User: The target is archaeal translation initiation factor 1A.

Target sequence: MPKKKYKSHEVIEIKDVRVPIEGEVLGVVERMVGNDKLVVNCTDGKTRLARIRGKFKKKVWIRNGDIVLVAPWDFQDDRADIVWRYNEGEVKWLKSRGYLSGLNV

Starting binder sequence: SEEEEDREILRELRRLLEEASDEEDFLWDFQAYMRGKRGSRAGREIKREMKKHSTIESAYRAAKRFIRRLARRVAAQ

Here is the predicted structure of the unmutated complex.
């Protein structure tokens, strides 16, 4: 017999949302461009070519419109690595704290 | 230790250089790997050096020079 009652989400805190540290910036995926690369519009006003690799690629499905965290290259700032993809709850948290104010999301 | 990290980093960078299809392909892998090593002596050294370069070609040459310097350091251990 299926349970009708669902656990209350009111006691679930969205904590430990990963925020940018030095060398990281938030962005929105504009489009996929093949070869595990995607165009990301970042909160600092720059558009970057970003790559997803390794274990991260195998765990995470990234789509246009997703909010991601990228790490720009030290020597070519228009290139970056994808280091995190945010779920819907985390995105709402980021919006509520003003982290996404530079983006049309 | 710093010496053990140097040996590990040298081994992996040589592998990346061997496997890369071109200069830019190498730099994608190089940057991703060394970003994870920024706490190491080698990682701090290369971060400073790579900031001096703004083109794929000059960055590639700098990375190769770094690998050679690291190899000499490891050999002297």
């Amino acid at each position: 017999m299926p349970k009708k009652k669902y656990k209350s989400h009111e006691v679930i805190e969205i904590k430990d949302v990963r925020v940018p540290i030095e060398g990281e910036v938030l962005g929105v995926v504009e489009r996929m461009v093949g070869n595990d690369k995607l165009v990301v519009n970042c909160t600092d006003g720059k558009t970057r070519l970003a790559r997803i690799r390794g274990k991260f690629k195998k765990k995470v499905w990234i789509r246009n419109g997703d909010i991601v965290l990228v790490a720009p290259w030290d020597f070519q700032d228009d290139r970056a690595d994808i280091v995190w993809r945010y779920n819907e709850g985390e995105v709402k948290w980021l919006k509520s704290r003003g982290y996404l104010s530079g983006l049309n999301v | 230790s710093e010496e053990e990290e140097d040996r590990e980093i040298l081994r992996e960078l040589r592998r990346l250089l061997e496997e890369a299809s071109d200069e830019e392909d190498f730099l994608w892998d190089f940057q991703a790997y060394m970003r994870g090593k920024r706490g190491s002596r080698a990682g701090r050294e290369i971060k400073r050096e790579m900031k001096k370069h703004s083109t794929i070609e000059s960055a590639y040459r700098a990375a190769k020079r770094f690998i050679r310097r690291l190899a000499r350091r490891v050999a002297a251990q």

Model: All structures and binding outcomes here are computed predictions rather than measurements.

User: What does R38N do to the starting binder?

Model: Predicted affinity falls. Arg38, in a binder loop, forms a salt bridge with the target's Asp74. Asparagine is shorter and uncharged, so it cannot replace that pairing, which may explain the drop. The mutant has no reliable modelled placement on the target, and the starting design remains the parent.

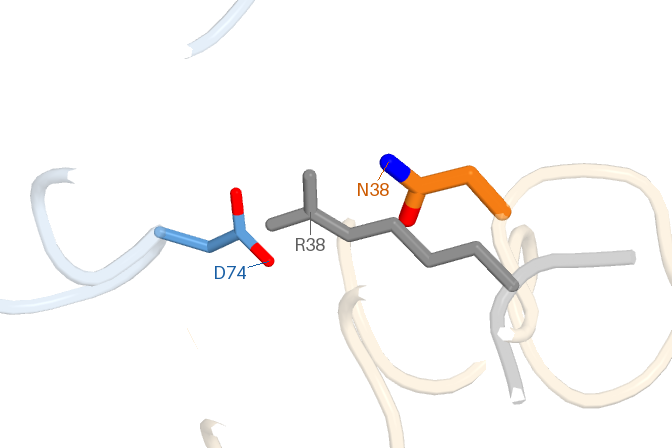
R38N beside the target's Asp74, with the old side chain gray, the new one orange and target residues blue. These views use one predicted model apiece and draw its polar contacts as dashes; some don't hold up in repeat predictions, and the text doesn't count them.

User: How about L27Y with W28F?

Model: This is a much poorer predicted binder, with no dependable pose. Both positions lie in the binder's second helix. Leu27 rests against the target's Trp73 and Phe75, while Trp28 contacts Lys37, Leu49, Arg51, Trp73 and Arg79 and makes a backbone hydrogen bond to Arg51. Phenylalanine may cover too little of that broad site, and tyrosine brings a hydroxyl to a nonpolar patch, but their effects cannot be separated.

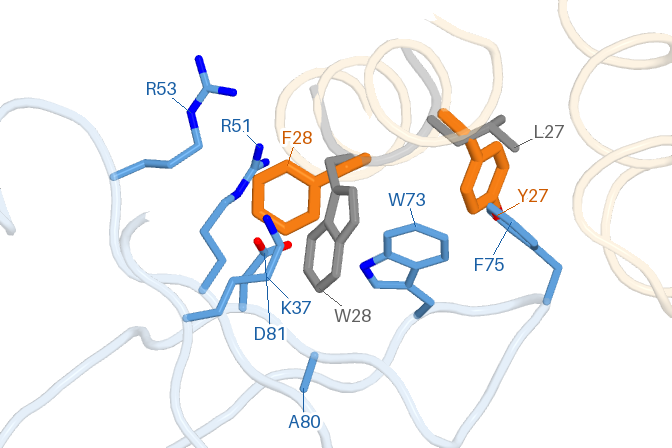
L27Y and W28F laid onto the parent's pose, near the target's Lys37, Arg51, Trp73 and Phe75.

User: What happens with D29I and K51D?

Model: The pair comes out far behind in the prediction. The binder's Asp29, in helix 2, forms a salt bridge with the target's Arg51, and its Lys51, in helix 3, grazes the target's Asp74. Isoleucine cannot make the bridge, and the new aspartate would put negative charge near another acid. Either could explain why the model no longer settles on a pose.

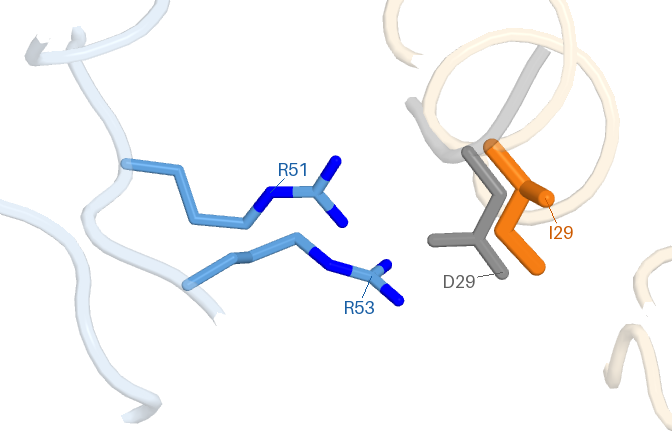
D29I laid onto the parent's pose, with the target's Arg51 and Arg53.

User: And W28N together with K47Y?

Model: Predicted binding is much weaker, and the placement is again uncertain. A small, polar asparagine probably cannot fill the space that the binder's Trp28 occupies among the target's Leu49, Trp73 and long basic side chains. Tyrosine also removes the positive charge of Lys47, which lies in helix 3 against the target's Asp74, so both mutations may contribute.

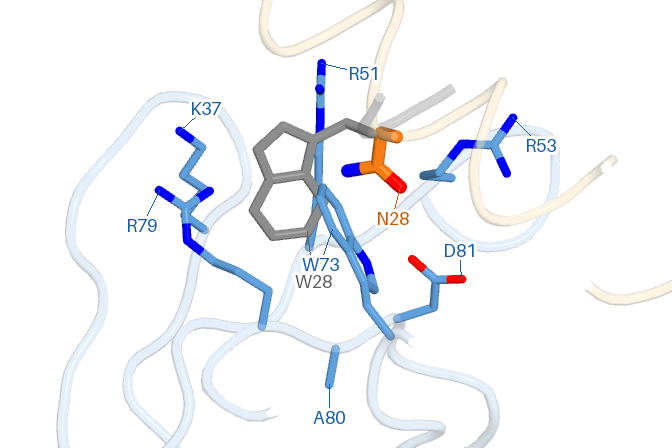
W28N among target residues including Lys37, Arg51, Trp73 and Arg79.

User: What does L27F do alone?

Model: Predicted affinity rises, and this becomes the parent. Phe27 meets the same target residues as leucine did, Trp73 and Phe75, but its larger, flat ring probably fits those aromatics better.

Other contacts shift too. The binder's Lys47 now forms a salt bridge with the target's Asp74, Lys51 leans on that aspartate, and Ile56 reaches the target's Gln76. Trp28 loses its backbone hydrogen bond and Arg38 its salt bridge, so neither interaction appears indispensable.

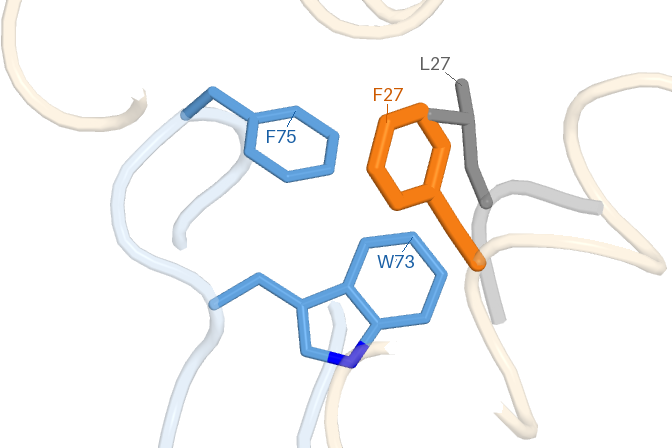
L27F with the target's Trp73 and Phe75.

User: From there, what about Q31H and T55S?

Model: The combination is computed to be favorable and is carried forward. His31, a helical turn from Phe27, contacts the target's Trp73 and Phe75 as glutamine did, perhaps offering them a better, flatter surface. In the loop after helix 3, residue 55 only brushes Phe75 as either threonine or serine. Lys47 loses some packing against the target's Asp74. Neither mutation can take the credit alone.

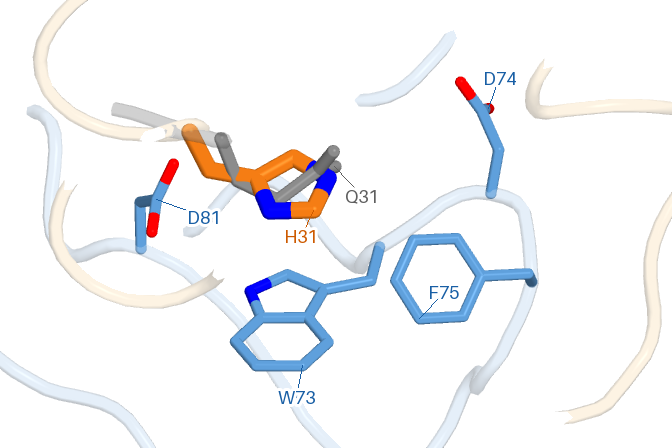
Q31H with the target's Trp73, Asp74, Phe75 and Asp81.

User: How do E2D and M50L fare?

Model: They give a better predicted binder, which becomes the parent. Position 2, in the first helix, has no lasting contact with the target either way. Position 50, in helix 3, sits against the target's Phe75 before and after. Branched, less flexible leucine may fit that ring more snugly than methionine, though this step does not isolate it.

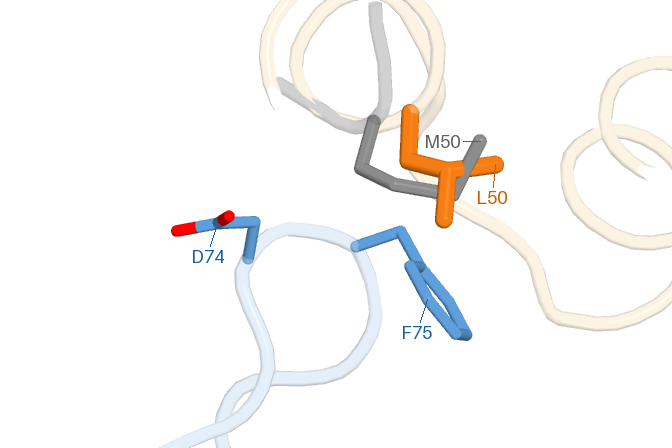
M50L beside the target's Asp74 and Phe75.

User: What follows from D25E with F30Q?

Model: Predicted binding weakens, so the parent stays. In helix 2, residue 25 trades a glancing contact with the target's Arg51 for one with Lys37. Residue 30 has no persistent target contact, but replacing phenylalanine with polar glutamine could loosen the binder's own core. The binder's His31 and Leu50 both leave the target's Phe75, and new hydrogen bonds from His31 and the Ala32 backbone to its Asp81 apparently do not compensate.

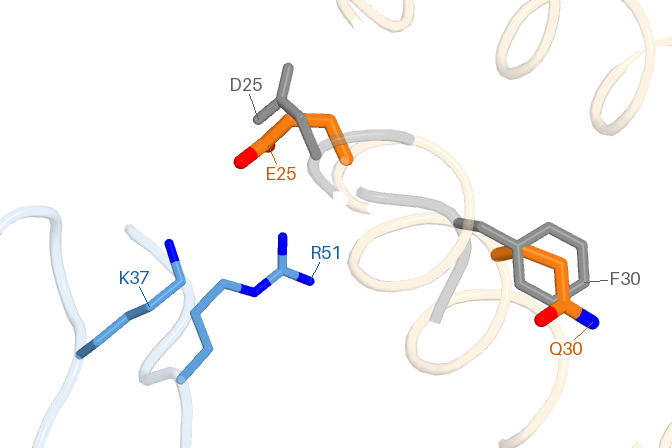
D25E and F30Q, with the target's Lys37 and Arg51.

User: What about I56L?

Model: It comes out behind in the prediction. Ile56, at the start of helix 4, touches the target's Trp73, Phe75 and Gln76, whereas leucine keeps only Phe75. The two side chains are the same size, so the branching probably matters. The mutant gains packing elsewhere through the binder's Arg35 and Lys47, but isoleucine is retained.

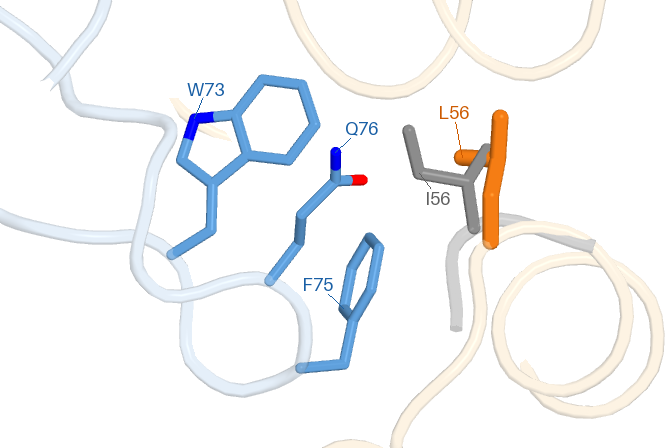
I56L with the target's Trp73, Phe75 and Gln76.

User: What if L50M and S55T restore those starting residues?

Model: Predicted affinity drops, so Leu50 and Ser55 stay. Met50 still meets the target's Phe75, and Thr55 skims that ring but loses serine's faint contact with Gln76. The binder's His31 again leaves Phe75 and hydrogen-bonds to the target's Asp81. This suggests that at least one of the two positions helps keep the binder seated around Phe75.

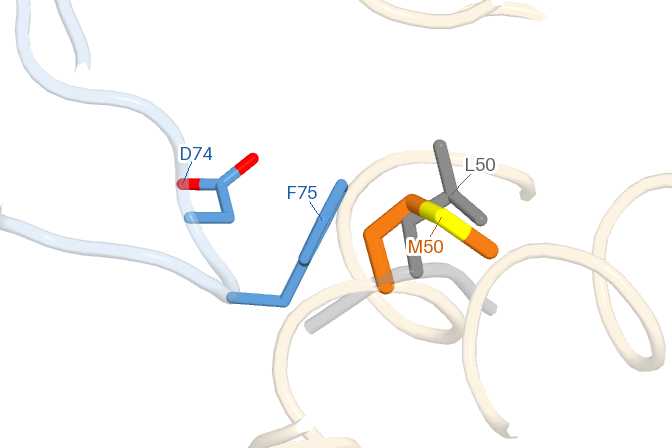
L50M near the target's Asp74 and Phe75.

User: How does R35Y with A59M turn out?

Model: It is computed to be strongly unfavorable. In the parent, Arg35 of helix 2 lies against the target's Val83, close to the like-charged Arg18. Tyrosine removes that possible repulsion, contacts Ala71 and Val83, and hydrogen-bonds to the target's Glu24, none of which explains a loss.

In helix 4, Met59 touches the target's Phe75 as alanine did, but the binder's Ile56 loses Phe75 and Gln76, and Lys51 loses its packing against Asp74. The larger methionine may be crowding this region, although it is not tested alone.

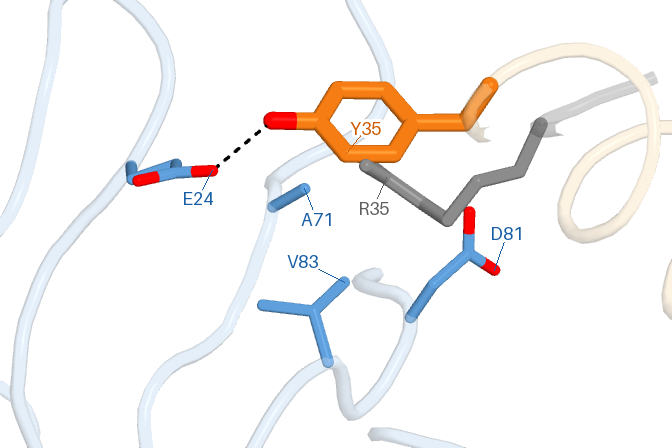
R35Y with the target's Glu24, Ala71, Asp81 and Val83.

User: What is the effect of H53Q and E57P?

Model: Predicted binding is stronger, and this is the new parent. Loop residue 53 stays at the fringe of the target's Asp74 and Phe75, and residue 57 makes no regular target contact, so the contacts do not explain the gain. Proline is often well accommodated in a helix's first turn and might steady the start of helix 4, but that is conjecture.

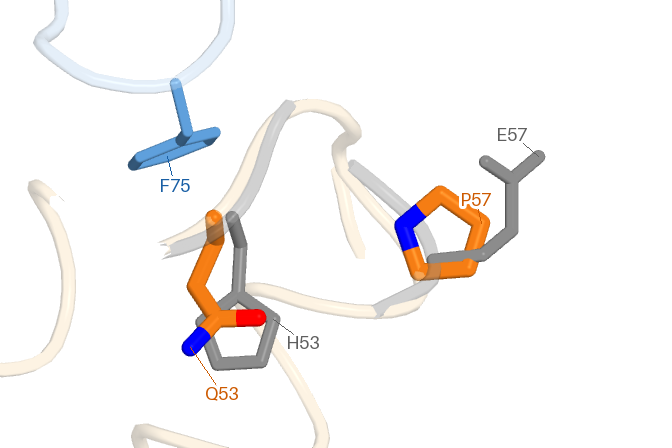
H53Q and E57P, with the target's Phe75.

User: And F27L combined with L50M?

Model: Predicted affinity falls sharply. Leu27 still contacts the target's Trp73 and Phe75, and Met50 still contacts Phe75, but their neighbors suffer. The binder's Glu24 comes away from Trp73, while His31 loses its hydrogen bond to Trp73 and its contact with Phe75. Recovering Trp28's backbone hydrogen bond to the target's Arg51 is not enough. The result fits the earlier preference for Phe27, with Met50 possibly adding to the loss.

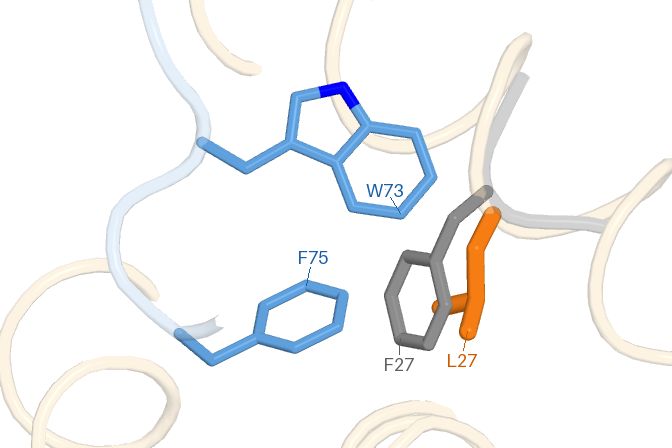
F27L beside the target's Trp73 and Phe75.

User: What does F27T do by itself?

Model: It makes a far poorer predicted binder, with no trustworthy pose. Threonine is small, partly polar and less suited to a helix. It probably leaves a gap where the binder's Phe27 covers the target's Trp73 and Phe75.

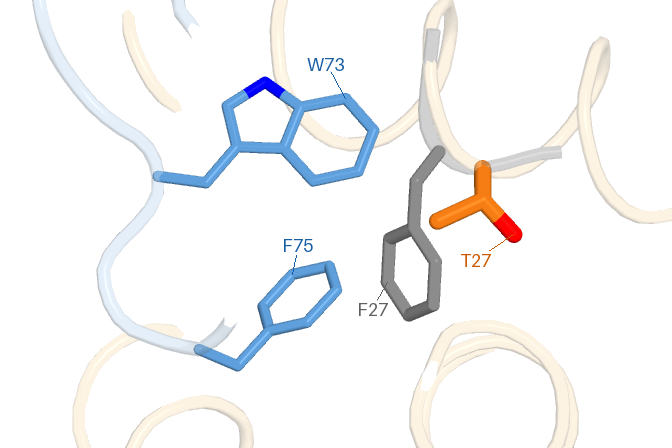
F27T with the target's Trp73 and Phe75.

User: What about E24R in the binder?

Model: That mutation is computed to be highly unfavorable. The binder's Glu24, early in helix 2, lies against the target's Trp73 and forms a salt bridge with Arg79. Reversing the charge would turn that attraction into repulsion, a likely reason why no convincing pose emerges.

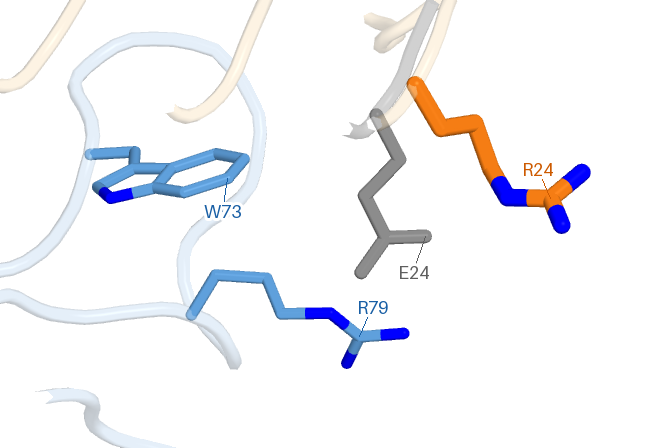
E24R laid onto the parent's pose, with the target's Trp73 and Arg79.

User: How do F27H and D29L compare with the parent?

Model: They come out far behind in the prediction, without a well-defined placement. Histidine keeps a ring at position 27, but it is smaller and more polar than the phenylalanine facing the target's Trp73 and Phe75. Leucine cannot make Asp29's salt bridge, which in this parent is with the target's Arg53. Either change could be responsible.

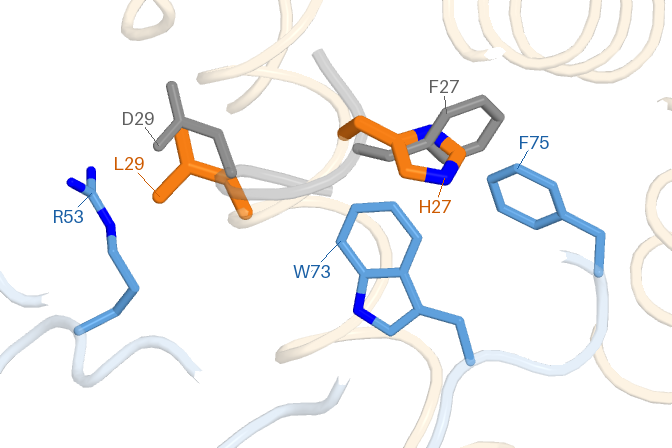
F27H and D29L, with the target's Arg53, Trp73 and Phe75.

User: What happens with D29S and S54M?

Model: Predicted binding is far weaker. Ser29 gives up the bridge to the target's Arg53 and only grazes Arg51, while loop residue 54 loses its slight contact with Phe75. The acidic residues of helix 2 rearrange: the binder's Asp25 pairs with the target's Arg51, and its Glu24 leaves Trp73 and Arg79 for Lys37. His31 also loses its hydrogen bond to Trp73. Asp29 may help hold this helix in position, though each of its replacements comes with another mutation.

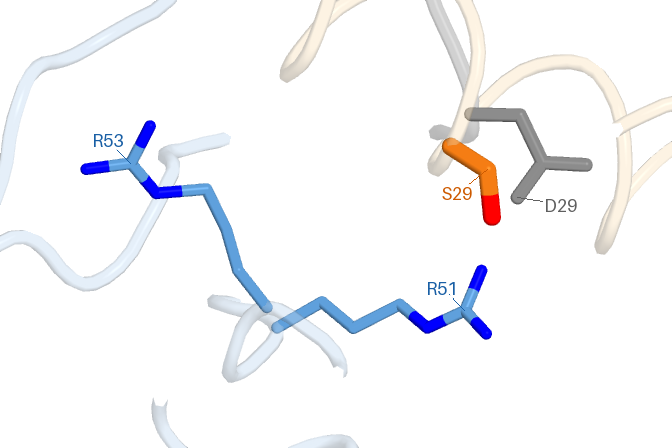
D29S with the target's Arg51 and Arg53.

User: And D22S with F27L?

Model: There is a large fall in predicted affinity. Loop residue 22 has no stable target contact in either form. Leu27 keeps the target's Trp73 and Phe75, but the binder's Glu24 and His31 lose the same contacts with those rings as they did with F27L and L50M. Since Leu50 is intact here, the shared F27L is the likelier cause.

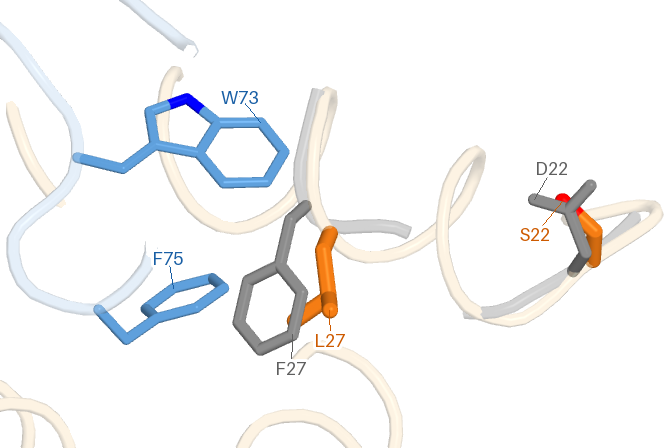
F27L and D22S, with the target's Trp73 and Phe75.

User: Which design is best overall?

Model: The parent carrying E2D, L27F, Q31H, M50L, H53Q, T55S and E57P is a far better predicted binder than the start, and its interface is modelled with confidence.

Its sequence is: SDEEEDREILRELRRLLEEASDEEDFFWDFHAYMRGKRGSRAGREIKRELKKQSSIPSAYRAAKRFIRRLARRVAAQ

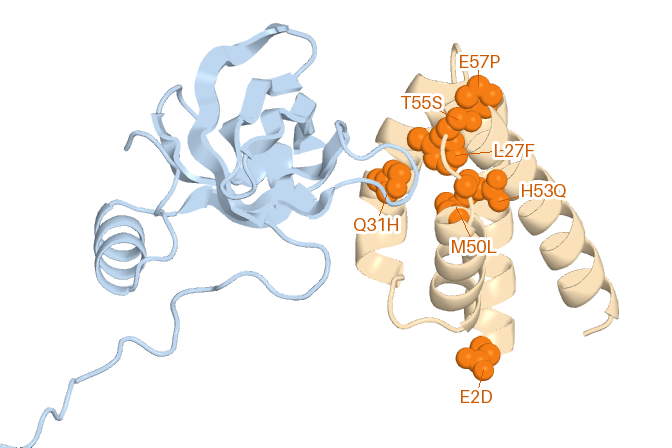
The whole final complex, with the target pale blue, the binder pale orange and side chains that differ from the start as orange spheres.

User: What does this target want from a binder?

Model: The predictions favor close packing around the target's Trp73 and Phe75. The clearest preference is for a large, nonpolar ring at binder position 27, where phenylalanine does better than leucine or threonine. His31 contacts both target rings and hydrogen-bonds to Trp73. Phe75 is further enclosed by branched Leu50 and Ile56 and small Ala59, with a backbone hydrogen bond from Ser55. The binder's bulky Trp28 covers the neighboring surface around the target's Leu49, Arg51 and Arg79.

Around that center, the predictions favor complementary charges: acidic Glu24 and Asp29 on the binder for the target's Arg79 and Arg53, and basic Lys47 and Lys51 near its Asp74. In the final model, the binder's Arg35 also pairs with the target's Glu24.

They disfavor small or polar residues at position 27, a positive charge at 24 and leucine at 56. On the less certain evidence of paired mutations, they also disfavor shrinking Trp28, neutralizing Asp29 and enlarging Ala59. New hydrogen bonds elsewhere, such as to the target's Asp81, do not appear to repay lost contact with Trp73 and Phe75.